User: What is the target, and where does the binder sit?

Advisor: It is a lumazine-binding protein from Mycolicibacterium mucogenicum. The site spans helices, strands and loops, mixing hydrophobic and polar side chains. Structures and binding changes alike are computational predictions, not measurements.

User: These are the sequences, the second a 92-residue minibinder that serves as the first baseline.

Target: MVLVAGIGAYAYWHDHERAKQVAEIRKVINQFADASDTADTKKMATLMCREEAAQFTSDVPNASDVGPIVPGQRQAVEIAYVVIKDDTAMVGVTRPPLPTVNFDLKRENGTWKLCNA

Starting binder: QEPPAGAVFLEILRESEGLSFEEFVDLVAEKLKKDPNAPRALKYLPFSGALSEEKRRIIAELREGVDPNDPDFDRKVEERAREVKAKVRRRR

Predicted starting complex, target first:
């Protein structure tokens, strides 16, 4: 059953690689949620692709004297789906009870970034 | 020129302080009509724990009812704002 063993090894590697990419995407989503909770727009921009970050901040100073908006009041982030296609992805994200919002991501220089072009 | 989406995001958070929920609907509706980057900012705001649950719901409801590419966008934003205010009153 050499063919069956080869299929099993490929399936294992494929599942491992997908799980790795999903974990990285979850990390980006959680970091973005954390940044948005404190209105840290500079941090939010670092999690975006070049094109979206340029539209989001335009290098306007995010003055620290704006202050934190709401410290430590974090609501759970739930991920409803992750669809990965080469260097792009779609992620369904919600903070219940609100509906799922789709975010588009691109891999930019080996790193997943939000890219809602 | 026009404020980027991150600036609109911050303006809504700052200007929402002390507003009733119905006043918040009007604030967001005005941003949608005046700022071309407001629709993009509204994609992020339901995500932000800096807003209360009801304000995040208001943002999501306003986003659902309007299309920035619609030639009647401003009128439809005003119509949607009235609908959302009615929903807010029912939830009281």
């Amino acid at each position: 059953m050499v063919l069956v063993a080869g299929i099993g090894a490929y399936a294992y590697w494929h599942d491992h690689e997908r799980a790795k990419q999903v974990a990285e995407i979850r990390k980006v989503i959680n970091q973005f949620a954390d940044a948005s909770d404190t209105a840290d727009t500079k941090k939010m921009a670092t999690l975006m692709c070049r094109e979206e970050a340029a539209q989001f901040t335009s290098d306007v100073p995010n003055a620290s004297d704006v202050g934190p908006i709401v410290p430590g009041q974090r609501q759970a982030v739930e991920i409803a789906y992750v669809v990965i296609k080469d260097d792009t992805a779609m992620v369904g994200v919600t903070r219940p009870p609100l509906p799922t919002v789709n975010f588009d991501l691109k891999r930019e220089n080996g790193t997943w970034k939000l890219c809602n072009a | 020129q026009e404020p980027p989406a991150g600036a609109v995001f911050l303006e809504i958070l700052r200007e929402s302080e002390g507003l009733s929920f119905e006043e918040f609907v009007d604030l967001v509706a005005e941003k949608l009509k005046k700022d071309p980057n407001a629709p993009r900012a509204l994609k992020y705001l339901p995500f932000s724990g800096a807003l209360s649950e009801e304000k995040r719901r208001i943002i999501a409801e306003l986003r659902e009812g309007v299309d920035p590419n619609d030639p009647d966008f401003d009128r439809k934003v005003e119509e949607r704002a009235r609908e959302v205010k009615a929903k807010v009153r029912r939830r009281r």

Replaced residues are always the binder's, and their partners the target's. Take glutamine in place of Ala7 and lysine in place of Phe9, in helix 1. Ala7 grazes Phe56; Phe9 rests on Ser36, Ala39, Thr41 and Met44. Is this mutant worth synthesizing for tighter binding?

Advisor: No, predicted binding is far worse, and no reliable pose emerges. A charge probably suits the ring's largely nonpolar patch badly, though glutamine may contribute.

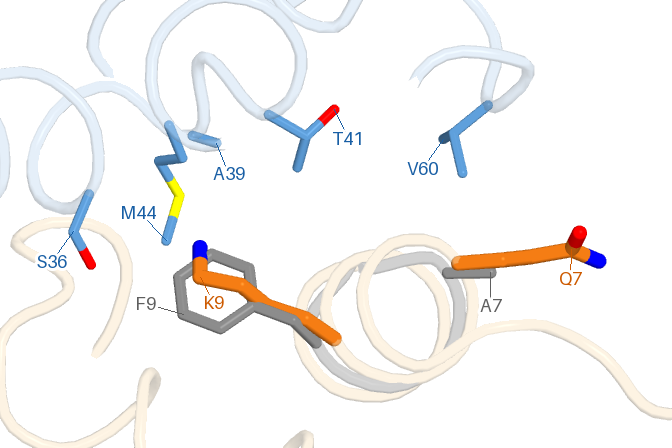
Lys9 and Gln7 near target Ala39, Thr41 and Met44, with old side chains gray, new ones orange and target residues blue. These views use one predicted model apiece and draw its polar contacts as dashes; only those that persist from model to model count as bonds in the text.

User: Gly6 makes a backbone hydrogen bond with Phe56; Arg56, in helix 4, bonds to Gln75 and touches Leu98. Does phenylalanine in place of Gly6, with valine in place of Arg56, make a better or worse binder?

Advisor: A worse one, by prediction. Phe6 meets Met44, Met48 and Phe56, and Val56 meets Arg74, Pro97 and Leu98, but both hydrogen bonds disappear, perhaps outweighing the added packing.

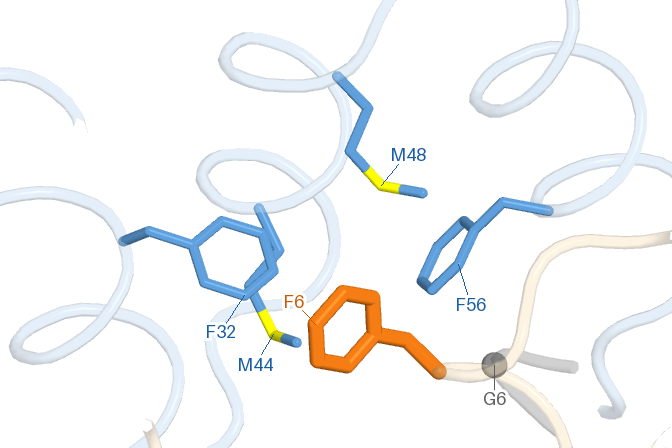
Phe6 beside target Met44, Met48 and Phe56.

User: Loop residue Ser48 bonds to Ser36's backbone, and Glu53 in helix 4 touches Pro97. Does it hurt to put valine in place of Gly6, lysine in place of Ser48 and leucine in place of Glu53?

Advisor: Yes, badly, in the prediction, which finds no trustworthy pose. Larger side chains may crowd the close backbone approaches at 6 and 48.

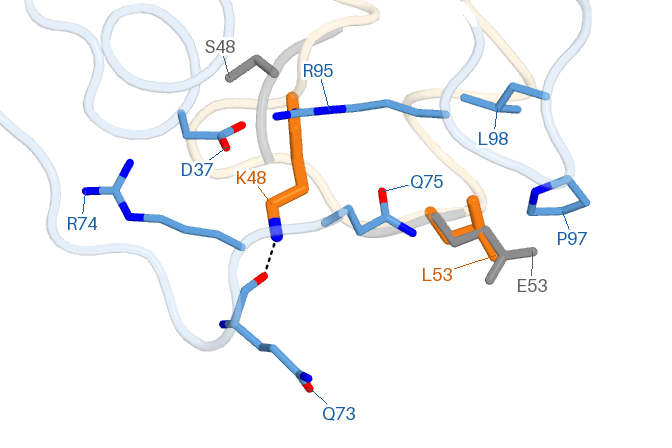
Lys48 and Leu53 near target Asp37, Arg95 and Pro97.

User: Loop residue Ala50 touches Ile69. Does tyrosine in place of Phe9, with aspartate in place of Ala50, push affinity up or down?

Advisor: Far down, as modelled. Tyr9 keeps only Thr41 and Met44, Asp50 merely brushes Ile69, and binder Ser48 loses Ser36. Both replacements probably bring unwelcome polarity to nonpolar surfaces.

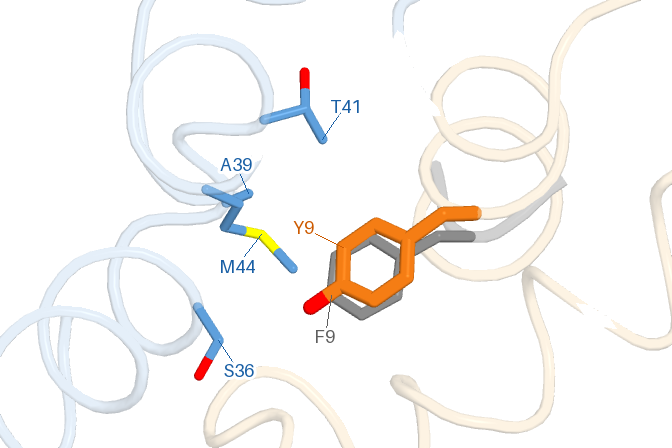
Tyr9 with target Ser36, Ala39, Thr41 and Met44.

User: Phe47, in helix 3, lies against Phe32, Val93 and Phe103, its backbone bonding to Arg95. Does the fit improve with leucine in place of Ala7, methionine in place of Phe47 and valine in place of Ala50?

Advisor: No, computed binding is about unchanged. Leu7 stays peripheral and Val50 touches Ile69. Met47 keeps Phe103 and Arg95 and adds a backbone bond to Ser36, apparently a fair hydrophobic substitute.

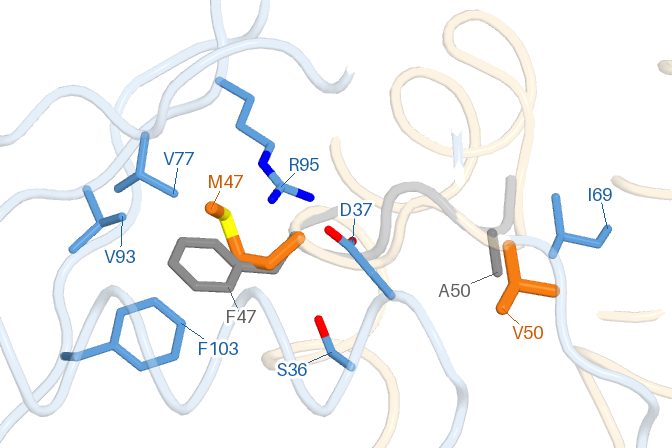
Met47 and Val50 near target Ile69, Val93 and Phe103.

User: Pro46 skims Leu98, and Gly49's backbone bonds to Asp37. Would you synthesize serine in place of Pro46, alanine in place of Phe47 and proline in place of Gly49?

Advisor: No, it is expected to bind far worse. Ser46 grazes Val101, and Ala47 keeps Phe103 but cannot reach Phe32 or Val93. Pro49 touches Asp37 and Arg95 but has no amide hydrogen to donate. The emptied space and lost bond probably both matter.

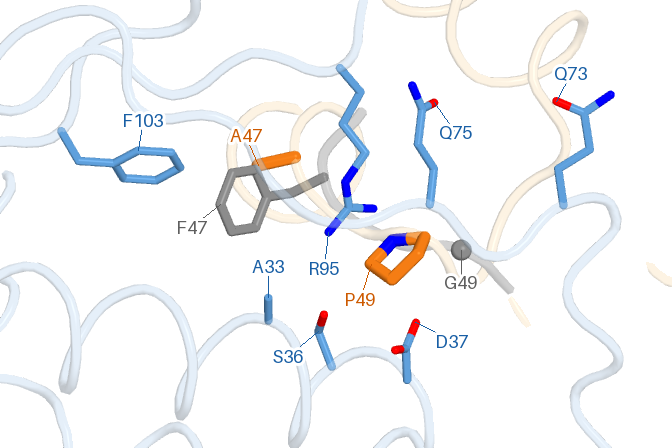
Ala47 and Pro49 near target Asp37, Arg95 and Phe103.

User: Tyr44, in helix 3, nestles among Phe32, Met44, Met48 and Phe56 and bonds to Glu52. Is phenylalanine in place of Tyr44, with aspartate in place of Ser48, better or worse?

Advisor: Worse, the prediction says. Phe44 keeps the packing and adds Phe103, but lacks the hydroxyl for Glu52. Asp48 still bonds to Ser36, yet brings negative charge near target Asp37. Either could be responsible.

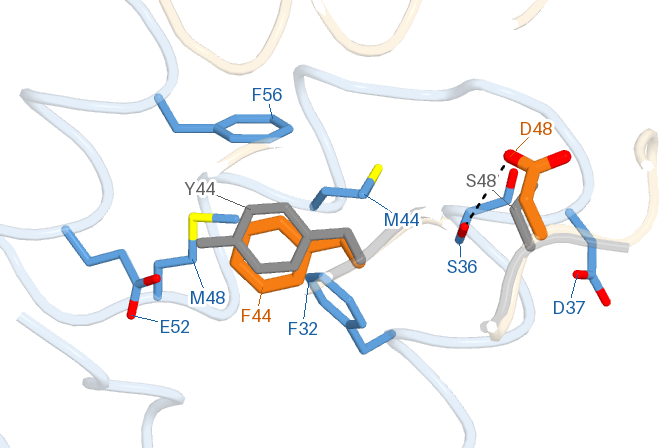
Phe44 and Asp48 near target Ser36, Asp37, Glu52 and Phe56.

User: Arg57, in helix 4, leans on Leu98. Does serine in place of Ala50, with lysine in place of Arg57, hurt?

Advisor: Yes, modelled binding weakens. Lys57 retains Leu98, while Ser50 only skims Ile69, suggesting that this spot prefers a nonpolar partner.

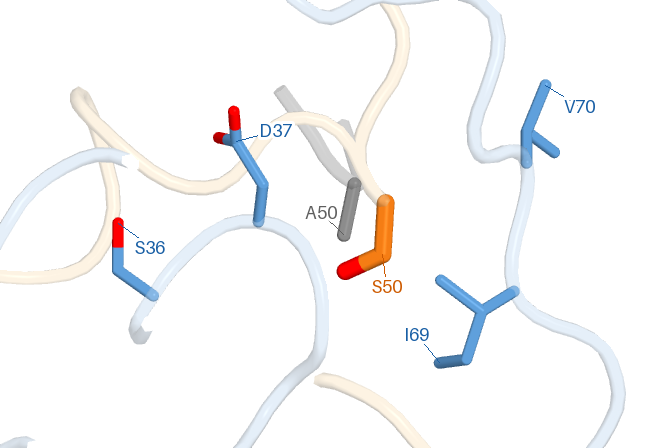
Ser50 near target Asp37, Ile69 and Val70.

User: Ala60, in helix 4, has no lasting contact. Which way does affinity go with valine in place of Ala50 and methionine in place of Ala60?

Advisor: Up, by prediction, and this mutant becomes the baseline. Val50 covers Ile69 and Pro71; Met60 reaches Leu98, Pro99 and Val101. Both plausibly bury more hydrophobic surface. Valine's earlier mutant was neutral, hinting at methionine without isolating it.

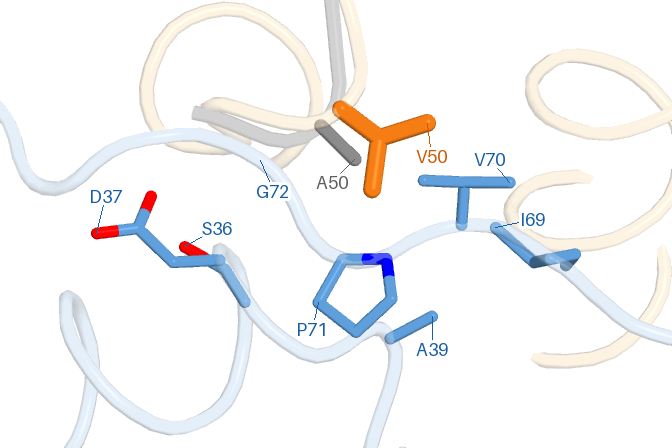
Val50 beside target Ile69, Val70 and Pro71.

User: Loop residue Asp35 has no regular partner. Does complementarity improve with glutamate in place of Asp35, glutamine in place of Gly49 and alanine in place of Val50?

Advisor: No, predicted binding stays comparable. Glu35 remains unengaged. Gln49 keeps the Asp37 bond and reaches Arg74, Gln75 and Arg95, perhaps offsetting Ala50's lost packing on Ile69 and Pro71.

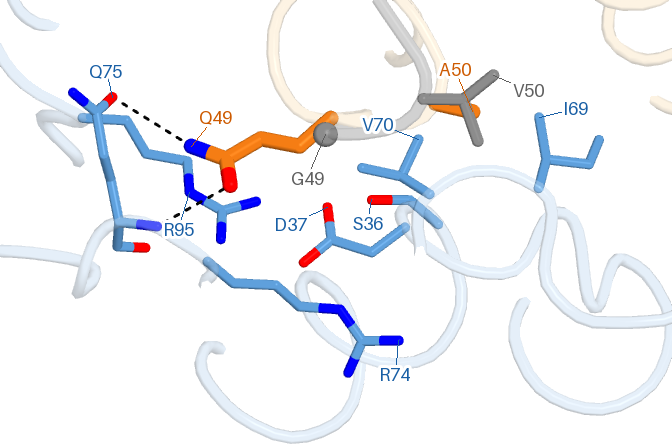
Gln49 and Ala50 near target Asp37, Ile69, Gln75 and Arg95.

User: Ala5, in helix 1, touches Phe56 and makes a backbone bond with Gln55. Is it worth making phenylalanine in place of Ala5, tryptophan in place of Gly6 and glutamate in place of Phe47?

Advisor: No, the computed result is far worse, without a credible pose. Two big rings may obstruct the backbone pairing, and glutamate would put charge in a hydrophobic pocket.

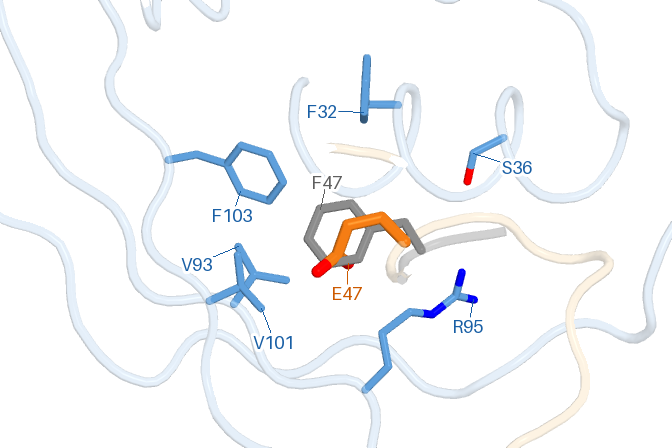
Glu47, laid onto the baseline's pose, near target Phe32, Val93 and Phe103.

User: Arg40, in helix 3, touches and bonds to Gln55. Better or worse with valine in place of Ala7 and leucine in place of Arg40?

Advisor: Neither, as predicted. Val7 stays marginal. Leu40 lies against Glu52, Gln55 and Phe56, while binder Asn37 bonds to Gln55 and binder Lys43 pairs with Glu52, seemingly compensating for the arginine.

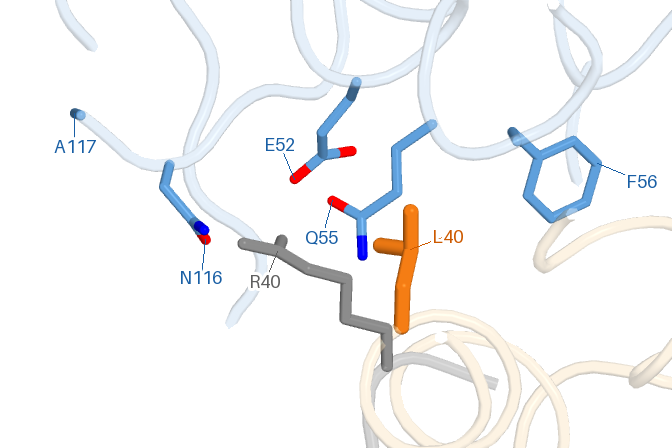
Leu40 with target Glu52, Gln55 and Phe56.

User: Phe9 now rests on Ser36, Thr41 and Met44, and Tyr44 sits as before. Does methionine in place of Phe9, with aspartate in place of Tyr44, do harm?

Advisor: Yes, the predicted loss is large. Met9 holds only target Met44, and Asp44 loses Met48, Phe56 and Glu52. Removing both rings probably hollows out the interface, leaving a charge among nonpolar groups.

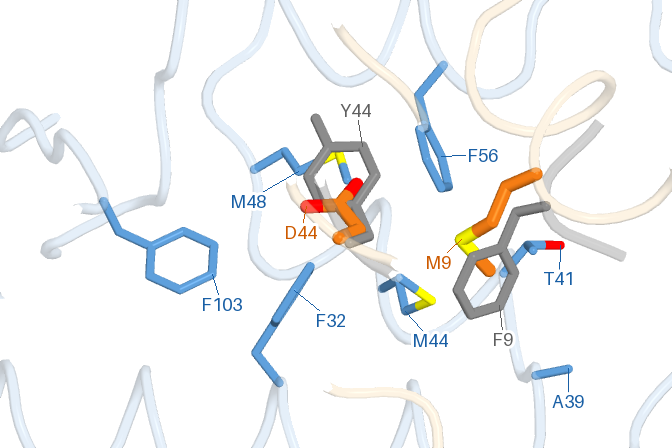
Asp44 and Met9 near target Phe32, Met44, Met48 and Phe56.

User: Arg40 holds Gln55, Arg57 touches Leu98, and Met60 spans Leu98, Pro99 and Val101. Up or down with glycine in place of Arg40, lysine in place of Arg57 and leucine in place of Met60?

Advisor: Down, in the model. Gly40 loses contact, Leu60 misses Val101, and Lys57 keeps Leu98. Shorter reach is a plausible cause, though both Lys57 mutants fare worse, so lysine may share the blame.

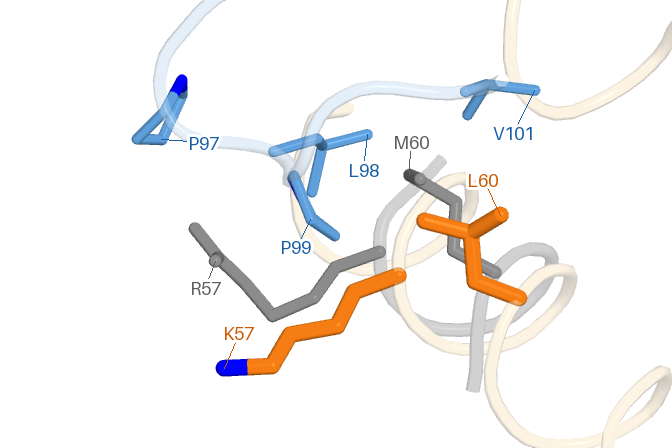
Leu60 and Lys57 near target Leu98, Pro99 and Val101.

User: Ala5 still adjoins Gln55 and Phe56. Does glutamine in place of Ala5, with tyrosine in place of Met60, improve the fit?

Advisor: No, computed binding worsens. Gln5 gains a bond to Gln55, but Tyr60 loses Leu98 and binder Val50 leaves Pro71. A rigid ring may follow this surface less well than methionine.

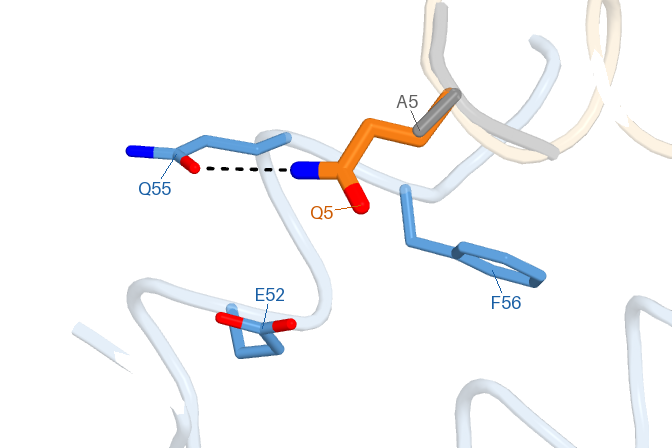
Gln5 with target Glu52, Gln55 and Phe56.

User: Arg14, in helix 1, touches Val66, Gly67 and Ile69. Should I synthesize proline in place of Arg14, serine in place of Val50 and tryptophan in place of Arg57?

Advisor: No, expected binding is far worse, with no dependable pose. Proline may disrupt the helix and serine forfeit hydrophobic packing; tryptophan's part is unclear.

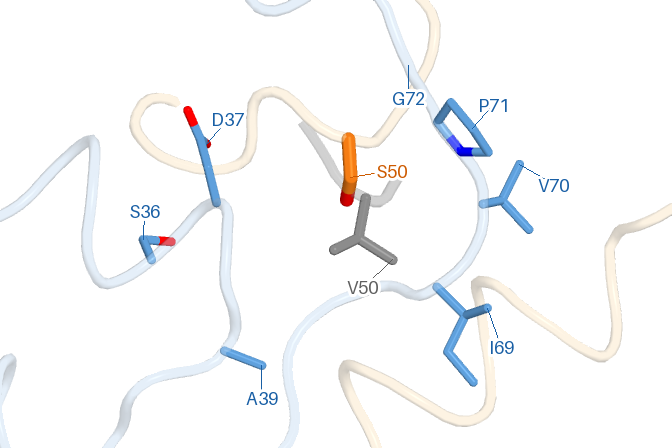
Ser50 near target Ile69, Val70 and Pro71.

User: Gly49 bonds to Asp37, Glu53 touches Pro97, and neighboring Glu54 has no stable partner. Better or worse with lysine in place of Gly49, valine in place of Glu53 and aspartate in place of Glu54?

Advisor: Better, by prediction, making this the baseline. Lys49 preserves the backbone bond, lies along Asp37 and Arg95, and bonds to Gln75. Val53 covers Pro97 and Leu98; Asp54 stays unengaged. Polar reach and nonpolar packing may both help.

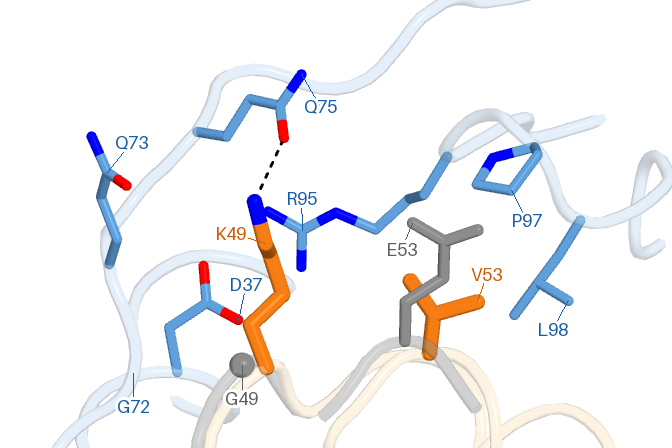
Lys49 and Val53 near target Asp37, Gln75, Pro97 and Leu98.

User: In helix 3, Pro39 and Pro46 now lack steady partners, while Phe47 occupies its pocket. Does it hurt to put leucine in place of Pro39, serine in place of Pro46 and methionine in place of Phe47?

Advisor: No, modelled binding is essentially unchanged. Leu39 stays clear and Ser46 grazes Val101. Met47 loses Phe32 but contacts Val93, Thr94, Arg95, Val101 and Phe103, again apparently standing in for the ring.

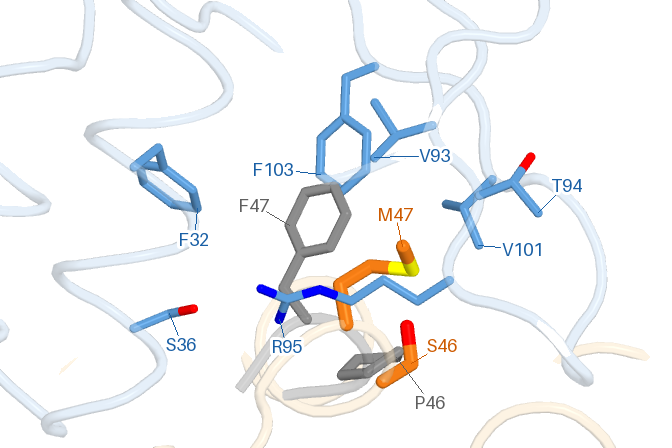
Met47 and Ser46 near target Val93, Val101 and Phe103.

User: Ala7 still grazes Phe56, and Lys55, in helix 4, has no consistent contact. Up or down with glutamate in place of Ala7 and methionine in place of Lys55?

Advisor: Down, as computed. Glu7 brushes Phe56 and Asn62, and Met55 stays unengaged, which explains little. Elsewhere, binder Arg14 loses Ile69 and its bond to Val66, and binder Val50 loses Pro71.

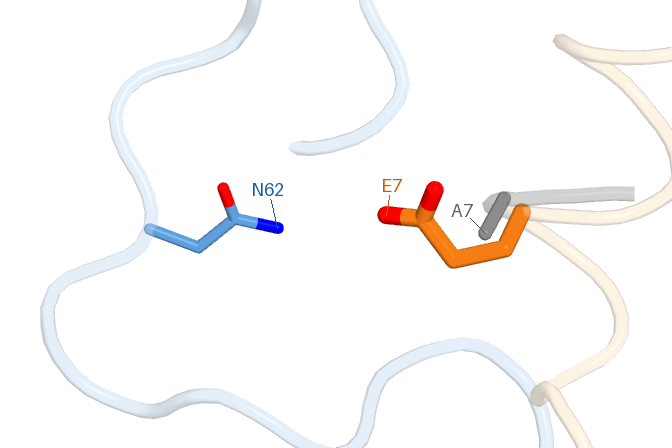
Glu7 near target Asn62.

User: Which design comes out best, and what does this target want?

Advisor: The baseline carrying Lys49, Val50, Val53, Asp54 and Met60 is predicted to bind far better than the start, with a confident interface.

Its sequence: QEPPAGAVFLEILRESEGLSFEEFVDLVAEKLKKDPNAPRALKYLPFSKVLSVDKRRIIMELREGVDPNDPDFDRKVEERAREVKAKVRRRR

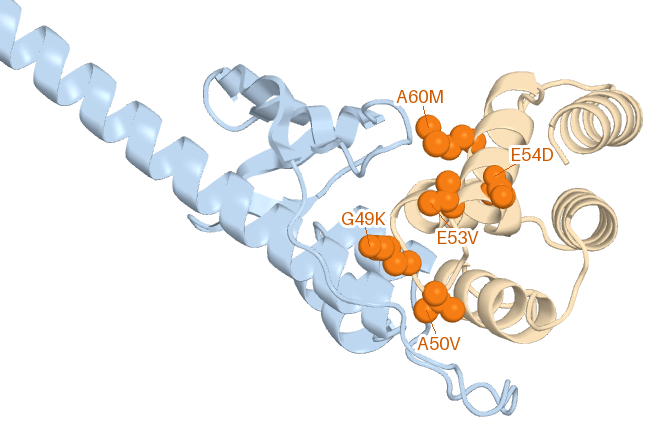
The whole final complex, target pale blue and binder pale orange, with side chains that differ from the start as orange spheres.

Because replacements come in groups, individual roles are inferences. The predictions favor a hydrophobic core: binder Phe9 on target Thr41 and Met44, binder Tyr44 among Phe32, Met48 and Phe56 with its hydroxyl on Glu52, and phenylalanine or methionine at 47 against target Phe103. They favor small residues at binder positions 5, 6 and 48, near the target's backbone, and a substantial side chain at 40.

Around that core, they favor binder Lys49 reaching target Gln75, with nonpolar Val50, Val53 and Met60 covering target Ile69, Pro71 and the Pro97 to Pro99 loop. They disfavor charge at binder positions 9, 44 and 47, polar residues at 50, bulk at 6, and proline at 14 or 49.